Q: The target is the Glc operon protein GlcG, from Gammaproteobacteria.

Target sequence: MHSRPSLDAQEITALLDAALAEAGRNEWLVSIAVVDDGGHLLAFRRLPGATPSSAQIAIDKARSAALTRRPTRFFADMLSTGQPGAAFLHNVMPMPGGLPLLHEGQCLGGIAASGVRADFDEQIATAGIAALALTEQRHN

Starting nanobody, numbered sequentially: QLQLVESGGGLVQAGGSMRLSCAASGSINFDLMGWHRQAPGKQRELVAAIIDRGTPYDDSVKGRFTISRDNTKNTVYLQMNSLKVEDTAVYYCARTKTMLLANQYWGQGTQVTVSS

Structure prediction before any mutation:
């Protein structure tokens, strides 16, 4: 038995807010979801004007990233490179835009966006993670 | 221990191009990688970040700079085009093994100087 880190409320809020800010800078209307390491919802926002379908898709992308510990693009690439079994994997959303939240090889959850082009969805998720990652420095 | 080594900096004329490289001592798969810069008298600022292929950029470099990664070589690149004098700075590669930030690793930096 061992203990594992988990996201706290301030971190969850910071992830969501930074992803929303990136979407806002680009005038992208999206849904953004943050889930825990079991794929359960921690935070969510659908921007006014984002398509209703983007809500569940963002949640599904975030869950897929958390449960597989891989960007959802990994599975989209499997489809495009002749591995159609990716479409049938349990708890996988093979569409870019979901990223795992990793800490020293441990998964804390997932974050995703949906509602614009797949690369832009992933850019929004990356901005969330990057903003959280920027507050401290360490040299080895 | 994780080590990052930047290379490719130097002197370039305005309007020119330059490519920075950051070699990591271990696998960077799914790590948050970034380029930051620090101009004289200014605070260090994020230029670009990448985990997979979605890449946020600072507004001042958008359309001119491109971040990329080659996970087979454990290397991150910054292609800088249409360079301006205000791009003059020390450029640092950063690797984050954790979004909780206690384990962000920095290279030593590489000087980029853009002359008019």
């Amino acid at each position: 038995m061992h203990s594992r880190p988990s996201l706290d409320a301030q971190e969850i809020t910071a992830l969501l807010d930074a992803a929303l800010a990136e979407a806002g800078r680009n005038e992208w209307l999206v849904s953004i979801a943050v889930v825990d390491d079991g794929g359960h919802l921690l935070a969510f926002r659908r921007l006014p004007g984002a398509t209703p379908s983007s809500a569940q898709i963002a949640i599904d992308k975030a869950r897929s990233a958390a449960l597989t510990r891989r960007p959802t693009r990994f599975f989209a690439d499997m489809l495009s490179t002749g591995q159609p079994g990716a479409a049938f994997l349990h708890n996988v959303m093979p569409m870019p835009g979901g990223l795992p939240l990793l800490h020293e090889g441990q998964c804390l959850g997932g974050i995703a966006a949906s509602g614009v082009r797949a690369d832009f969805d992933e850019q929004i998720a990356t901005a969330g993670i990057a903003a959280l990652a920027l507050t401290e420095q360490r040299h080895n | 221990q994780l080590q990052l080594v930047e290379s490719g900096g130097g002197l370039v004329q305005a309007g020119g191009s330059m490519r920075l490289s950051c070699a990591a001592s271990g696998s960077i798969n799914f790590d948050l990688m970034g380029w930051h810069r620090q101009a004289p008298g200014k605070q260090r600022e994020l230029v670009a970040a990448i985990i997979d292929r979605g890449t946020p950029y600072d507004d001042s470099v958008k359309g001119r700079f491109t971040i990329s990664r080659d996970n087979t070589k454990n290397t991150v690149y910054l292609q800088m085009n249409s360079l301006k004098v205000e791009d003059t700075a020390v450029y640092y590669c950063a690797r984050t093994k954790t979004m909780l930030l206690a384990n962000q690793y920095w290279g030593q930096g590489t000087q980029v100087t853009v002359s008019s």

A: Every structure and outcome here comes from computational prediction, not from laboratory measurement.

Q: What does F30P do in the binder's CDR1?

A: It is computed to be unfavorable. F30 rests against target P71, and with proline the binder has no reliable placement. Proline may cover that surface poorly or bend the loop. The starting design remains the current lead.

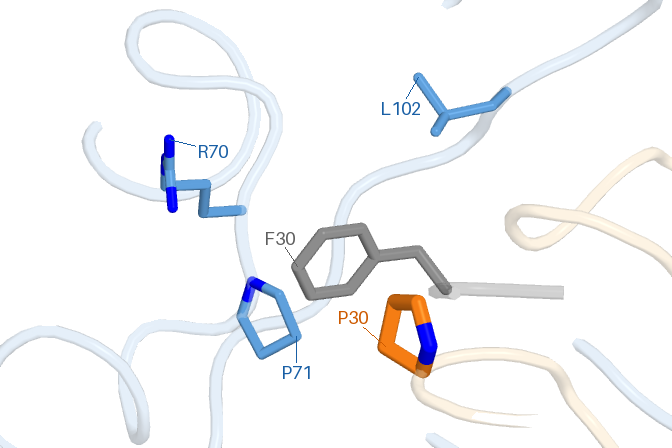
F30P near target R70, P71 and L102, with the old side chain gray, the new one orange and target residues blue. Throughout, dashed lines are the polar contacts of just the one model drawn; only those that persist from model to model count as bonds in the text.

Q: How about F30L together with Q104T in CDR3?

A: The pair comes out ahead in the prediction and becomes the current lead. L30 keeps the contact with target P71 and adds target L102, nonpolar company that suits leucine. Where Q104 only grazes target Q137, T104 sits against it and forms a hydrogen bond. Either swap, or both, could supply the gain.

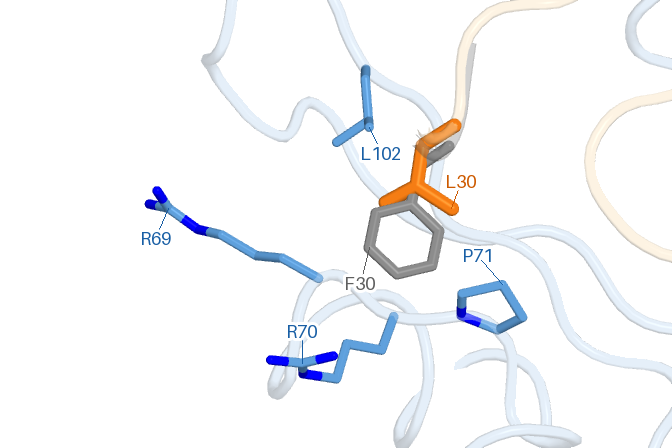
F30L with target R69, R70, P71 and L102.

Q: What happens with I51Y in CDR2?

A: It comes out far behind. I51 nestles among target L99, T126 and I129, whereas the tyrosine variant finds no convincing fit. This largely nonpolar patch probably lacks room for a ring tipped with a hydroxyl.

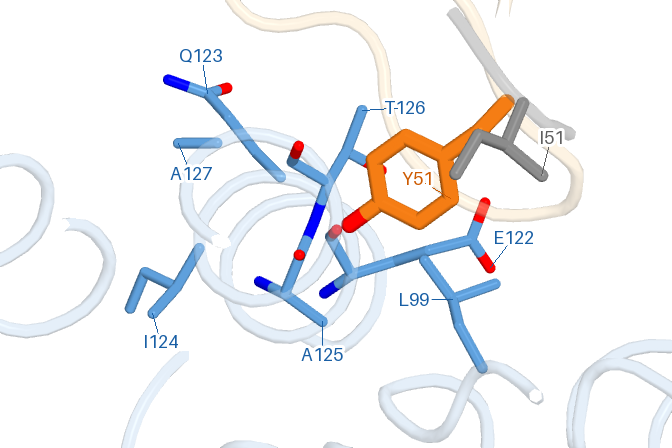
I51Y overlaid on the earlier pose, near target L99, E122 and T126.

Q: And G54P, in the same loop?

A: That swap is computed to be strongly unfavorable. The backbone of G54 hydrogen-bonds to target E122 and T126, and with proline the complex becomes uncertain. Proline has no amide hydrogen and cannot adopt many of glycine's angles, so it likely disrupts those bonds.

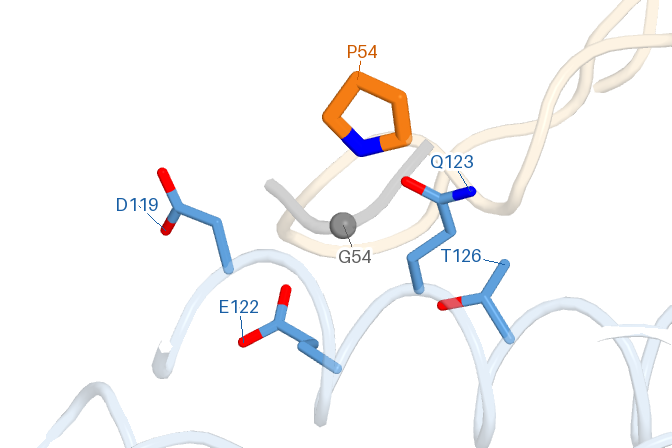
G54P overlaid on the earlier pose, beside target E122, Q123 and T126.

Q: The next step pairs D52G in CDR2 with T96N in CDR3. How does it fare?

A: The prediction puts it far behind. D52 touches target P71 and lies near the similarly negative target E122, while T96 meets target A133. The variant has no dependable binding position. Glycine may loosen CDR2, or asparagine may suit a small nonpolar partner poorly, but this step cannot separate the two.

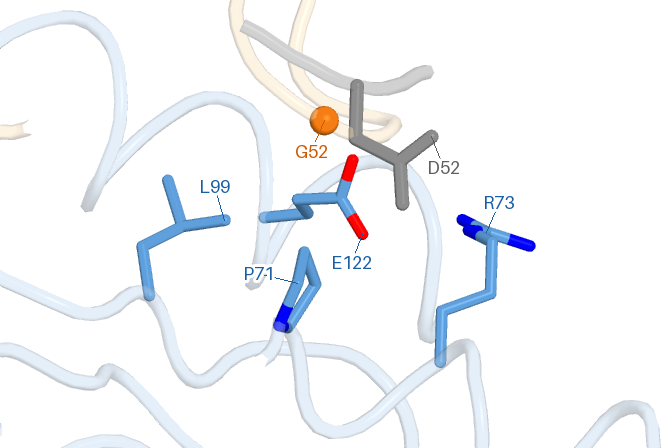
D52G overlaid on the earlier pose, with target P71, R73, L99 and E122.

Q: What about L32F in CDR1?

A: It is computed to be unfavorable by a wide margin. L32 lies against target A130, and the prediction cannot settle where the phenylalanine variant sits. Both side chains are hydrophobic, so the likely trouble is fitting a larger, rigid ring against the target helix.

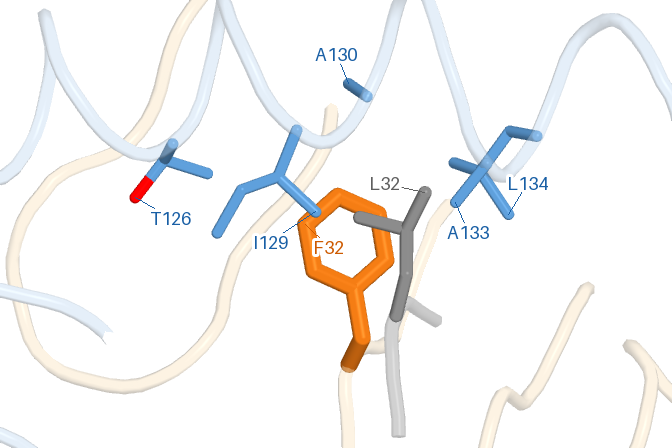
L32F beside target I129, A130, A133 and L134.

Q: Suppose R53Y in CDR2 comes with K97R in CDR3?

A: Together they come out far behind. R53 forms a salt bridge with target D77, bonds through its backbone to target E122, and lies along target R73 despite their shared charge. K97 only brushes target L102 and E104. No trustworthy arrangement emerges for the variant. Losing the salt bridge is a plausible cause, though neither swap is tried alone.

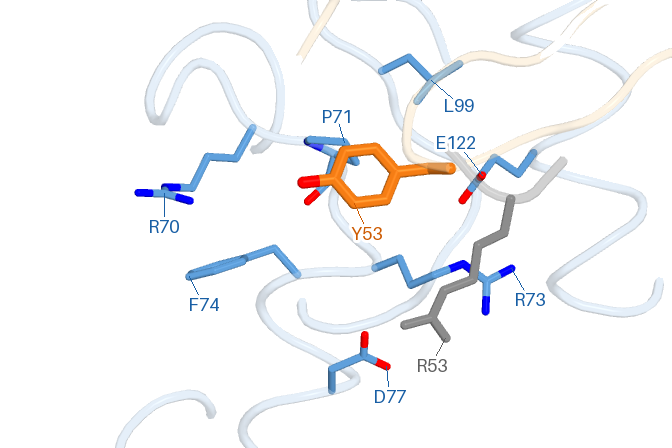
R53Y overlaid on the earlier pose, near target R73, D77 and E122.

Q: How does T98R in CDR3 compare?

A: It comes out about level, so the current lead keeps threonine. T98 rests on target H103 and E104, while arginine merely skims target L102 and H103. The lighter contact costs little, suggesting a tolerant position.

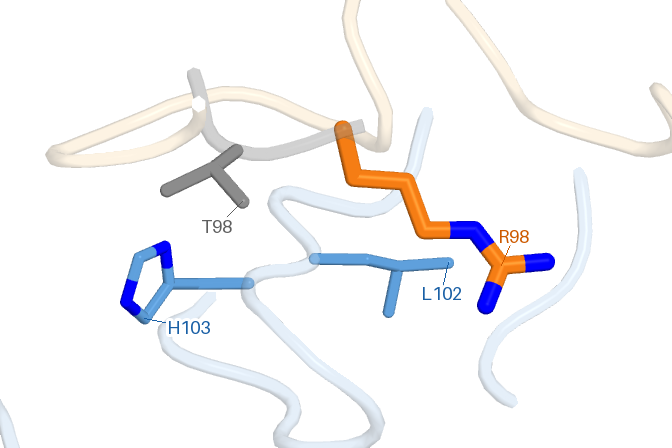
T98R near target L102 and H103, with the old binder overlaid on the new pose.

Q: And N29F in CDR1?

A: This swap is computed to be favorable and joins the current lead. Neither side chain makes a consistent contact with the target. Elsewhere, binder L100 loses touch with target L7, and binder T104 loses its hydrogen bond to target Q137. The contacts do not explain the gain.

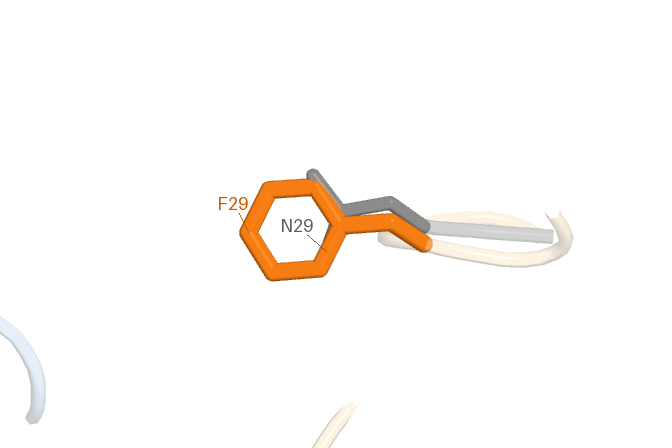
N29F, with no target residue close enough to be drawn.

Q: What does P56Q do in CDR2?

A: It falls far behind in the prediction. P56 sits against Q123, T126 and A127 on a target helix, and glutamine leaves the binder's placement unresolved. Proline's compact ring may both fit that surface and steady the loop in a way a flexible, polar chain cannot.

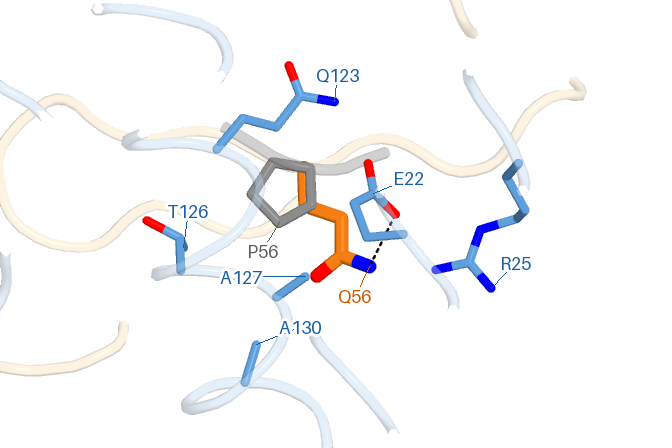
P56Q with target R25, Q123, T126 and A127.

Q: What is the outcome for L100N in CDR3?

A: It is computed to be strongly unfavorable. L100 contacts target E11 and L108, while asparagine instead meets target H103 and E104, hydrogen-bonding to the latter's backbone. Binder L101 gains contact with target L132, but binder G54 loses its bond to target T126. The new polar contact apparently cannot make up for leucine's hydrophobic fit.

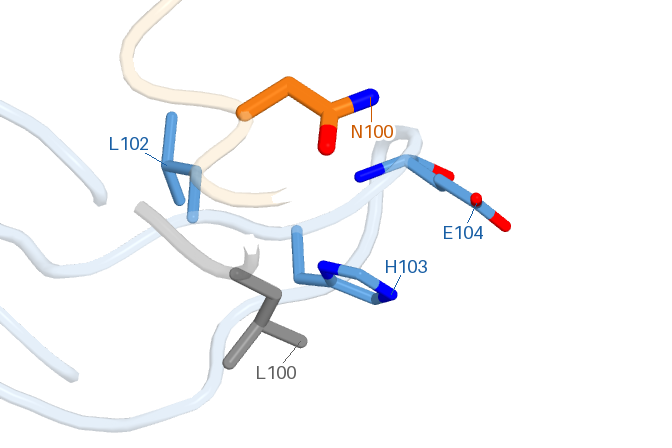
L100N near target L102, H103 and E104, with the old binder overlaid on the new pose.

Q: How about I50F in CDR2?

A: That comes out far behind. I50 makes only glancing contact with target T126, yet the variant cannot be placed with confidence. So slight a contact does not explain the loss, although the ring might disturb the binder's own packing.

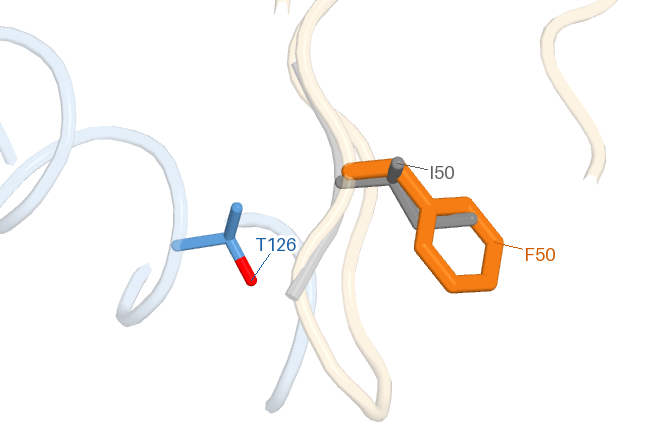
I50F overlaid on the earlier pose, beside target T126.

Q: What happens with L101R in CDR3?

A: It comes out far ahead and becomes the current lead. Binder L101 leans on target E136. Arginine forms a salt bridge with target E11, hydrogen-bonds to the backbone of target S6, and lies against target H103 and L108, while its own backbone bonds to target H103 and E136. Its length and positive tip seem well matched to a site with both a nonpolar surface and an acidic partner.

Nearby, binder M99 gains contact with target I129, binder L100 with target A133, and binder A102 adds a backbone hydrogen bond to target Q137, which binder W106 no longer touches. Some of the benefit may come from this wider resettling of CDR3.

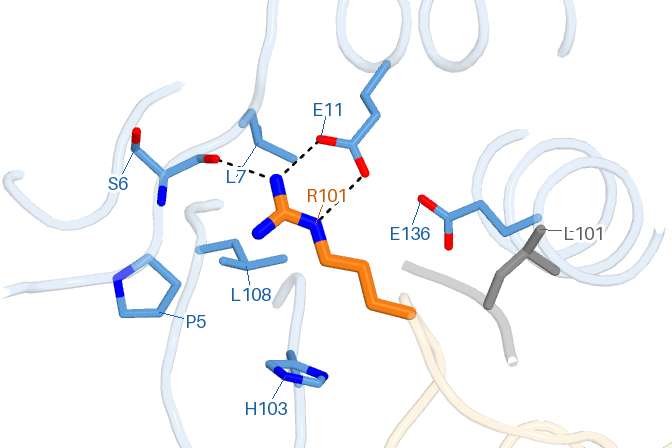
L101R among target S6, E11, H103, L108 and E136.

Q: And T98S, in the same loop?

A: The swap is computed to be about neutral and is not kept. Like threonine, serine touches target H103 and hydrogen-bonds to the backbone of target E104, though it no longer packs against that residue. As with arginine, losing that packing seems to matter little.

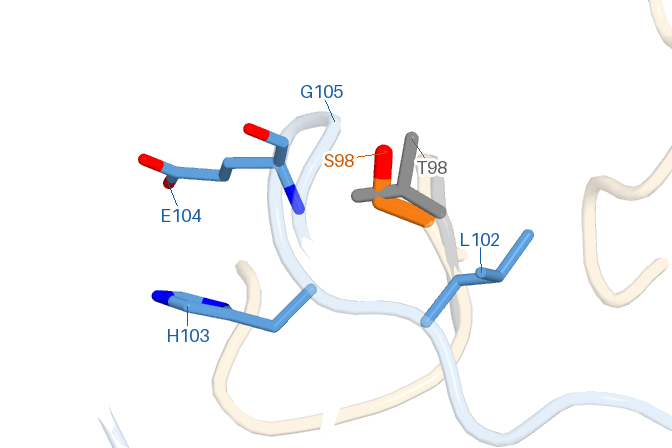
T98S with target L102, H103, E104 and G105.

Q: What does D52R do in CDR2?

A: It is computed to be strongly unfavorable. In the current lead, D52 touches target P71 and forms a salt bridge with target R73, despite the nearby negative target E122. Arginine yields no well-defined complex. It could in principle pair with E122, but repulsion from R73 or added bulk may outweigh that.

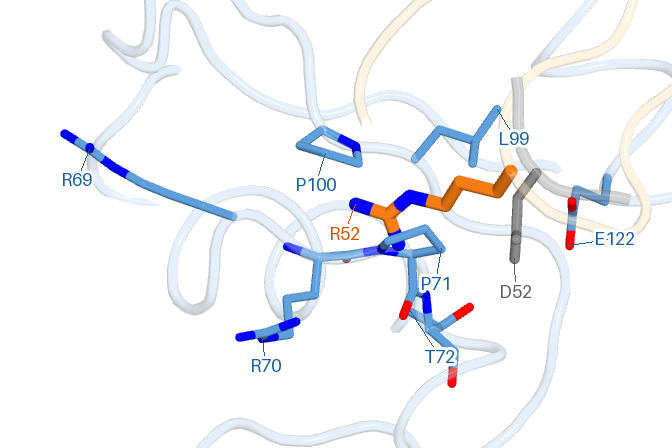
D52R overlaid on the earlier pose, near target R70, P71, L99 and E122.

Q: Which design is best overall?

A: The one carrying N29F, F30L, L101R and Q104T. It comes out far ahead of the start, with a confidently predicted interface.

Its sequence: QLQLVESGGGLVQAGGSMRLSCAASGSIFLDLMGWHRQAPGKQRELVAAIIDRGTPYDDSVKGRFTISRDNTKNTVYLQMNSLKVEDTAVYYCARTKTMLRANTYWGQGTQVTVSS

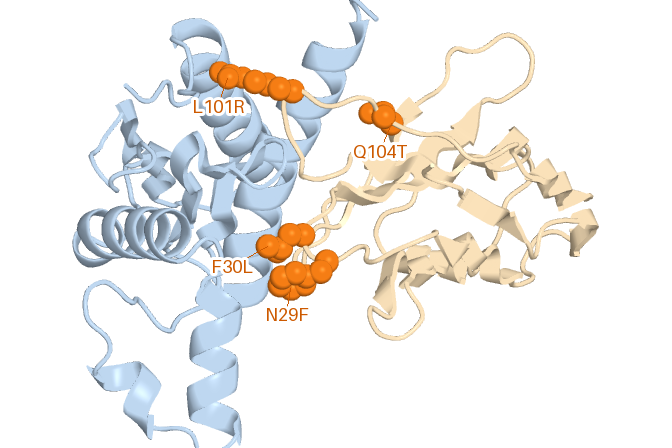
The whole final complex, with the target pale blue, the binder pale orange and side chains that differ from the start as orange spheres.

Q: What does this target want from a binder?

A: The predictions favor nonaromatic, hydrophobic side chains at the main packing sites: binder L30 on target P71 and L102, L32 on target A130, I51 on target T126 and I129, and P56 along that same helix. In CDR3, M99 and L100 cover a nonpolar surface that includes target L102, L108, I129 and A133.

Around these, they favor complementary charges: binder R101 with target E11, D52 with target R73, and R53 with target D77. They also favor glycine at binder position 54 for its backbone bonds. Binder T104 offers a small polar partner for target Q137, though its benefit is not separated from that of L30, and binder F29 is favored with no clear contact to explain it. Binder position 98 tolerates threonine, serine or arginine.

The predictions argue against aromatic rings at binder positions 32, 50 and 51, proline at 30 or 54, polar amides at 56 or 100, and a positive charge at 52.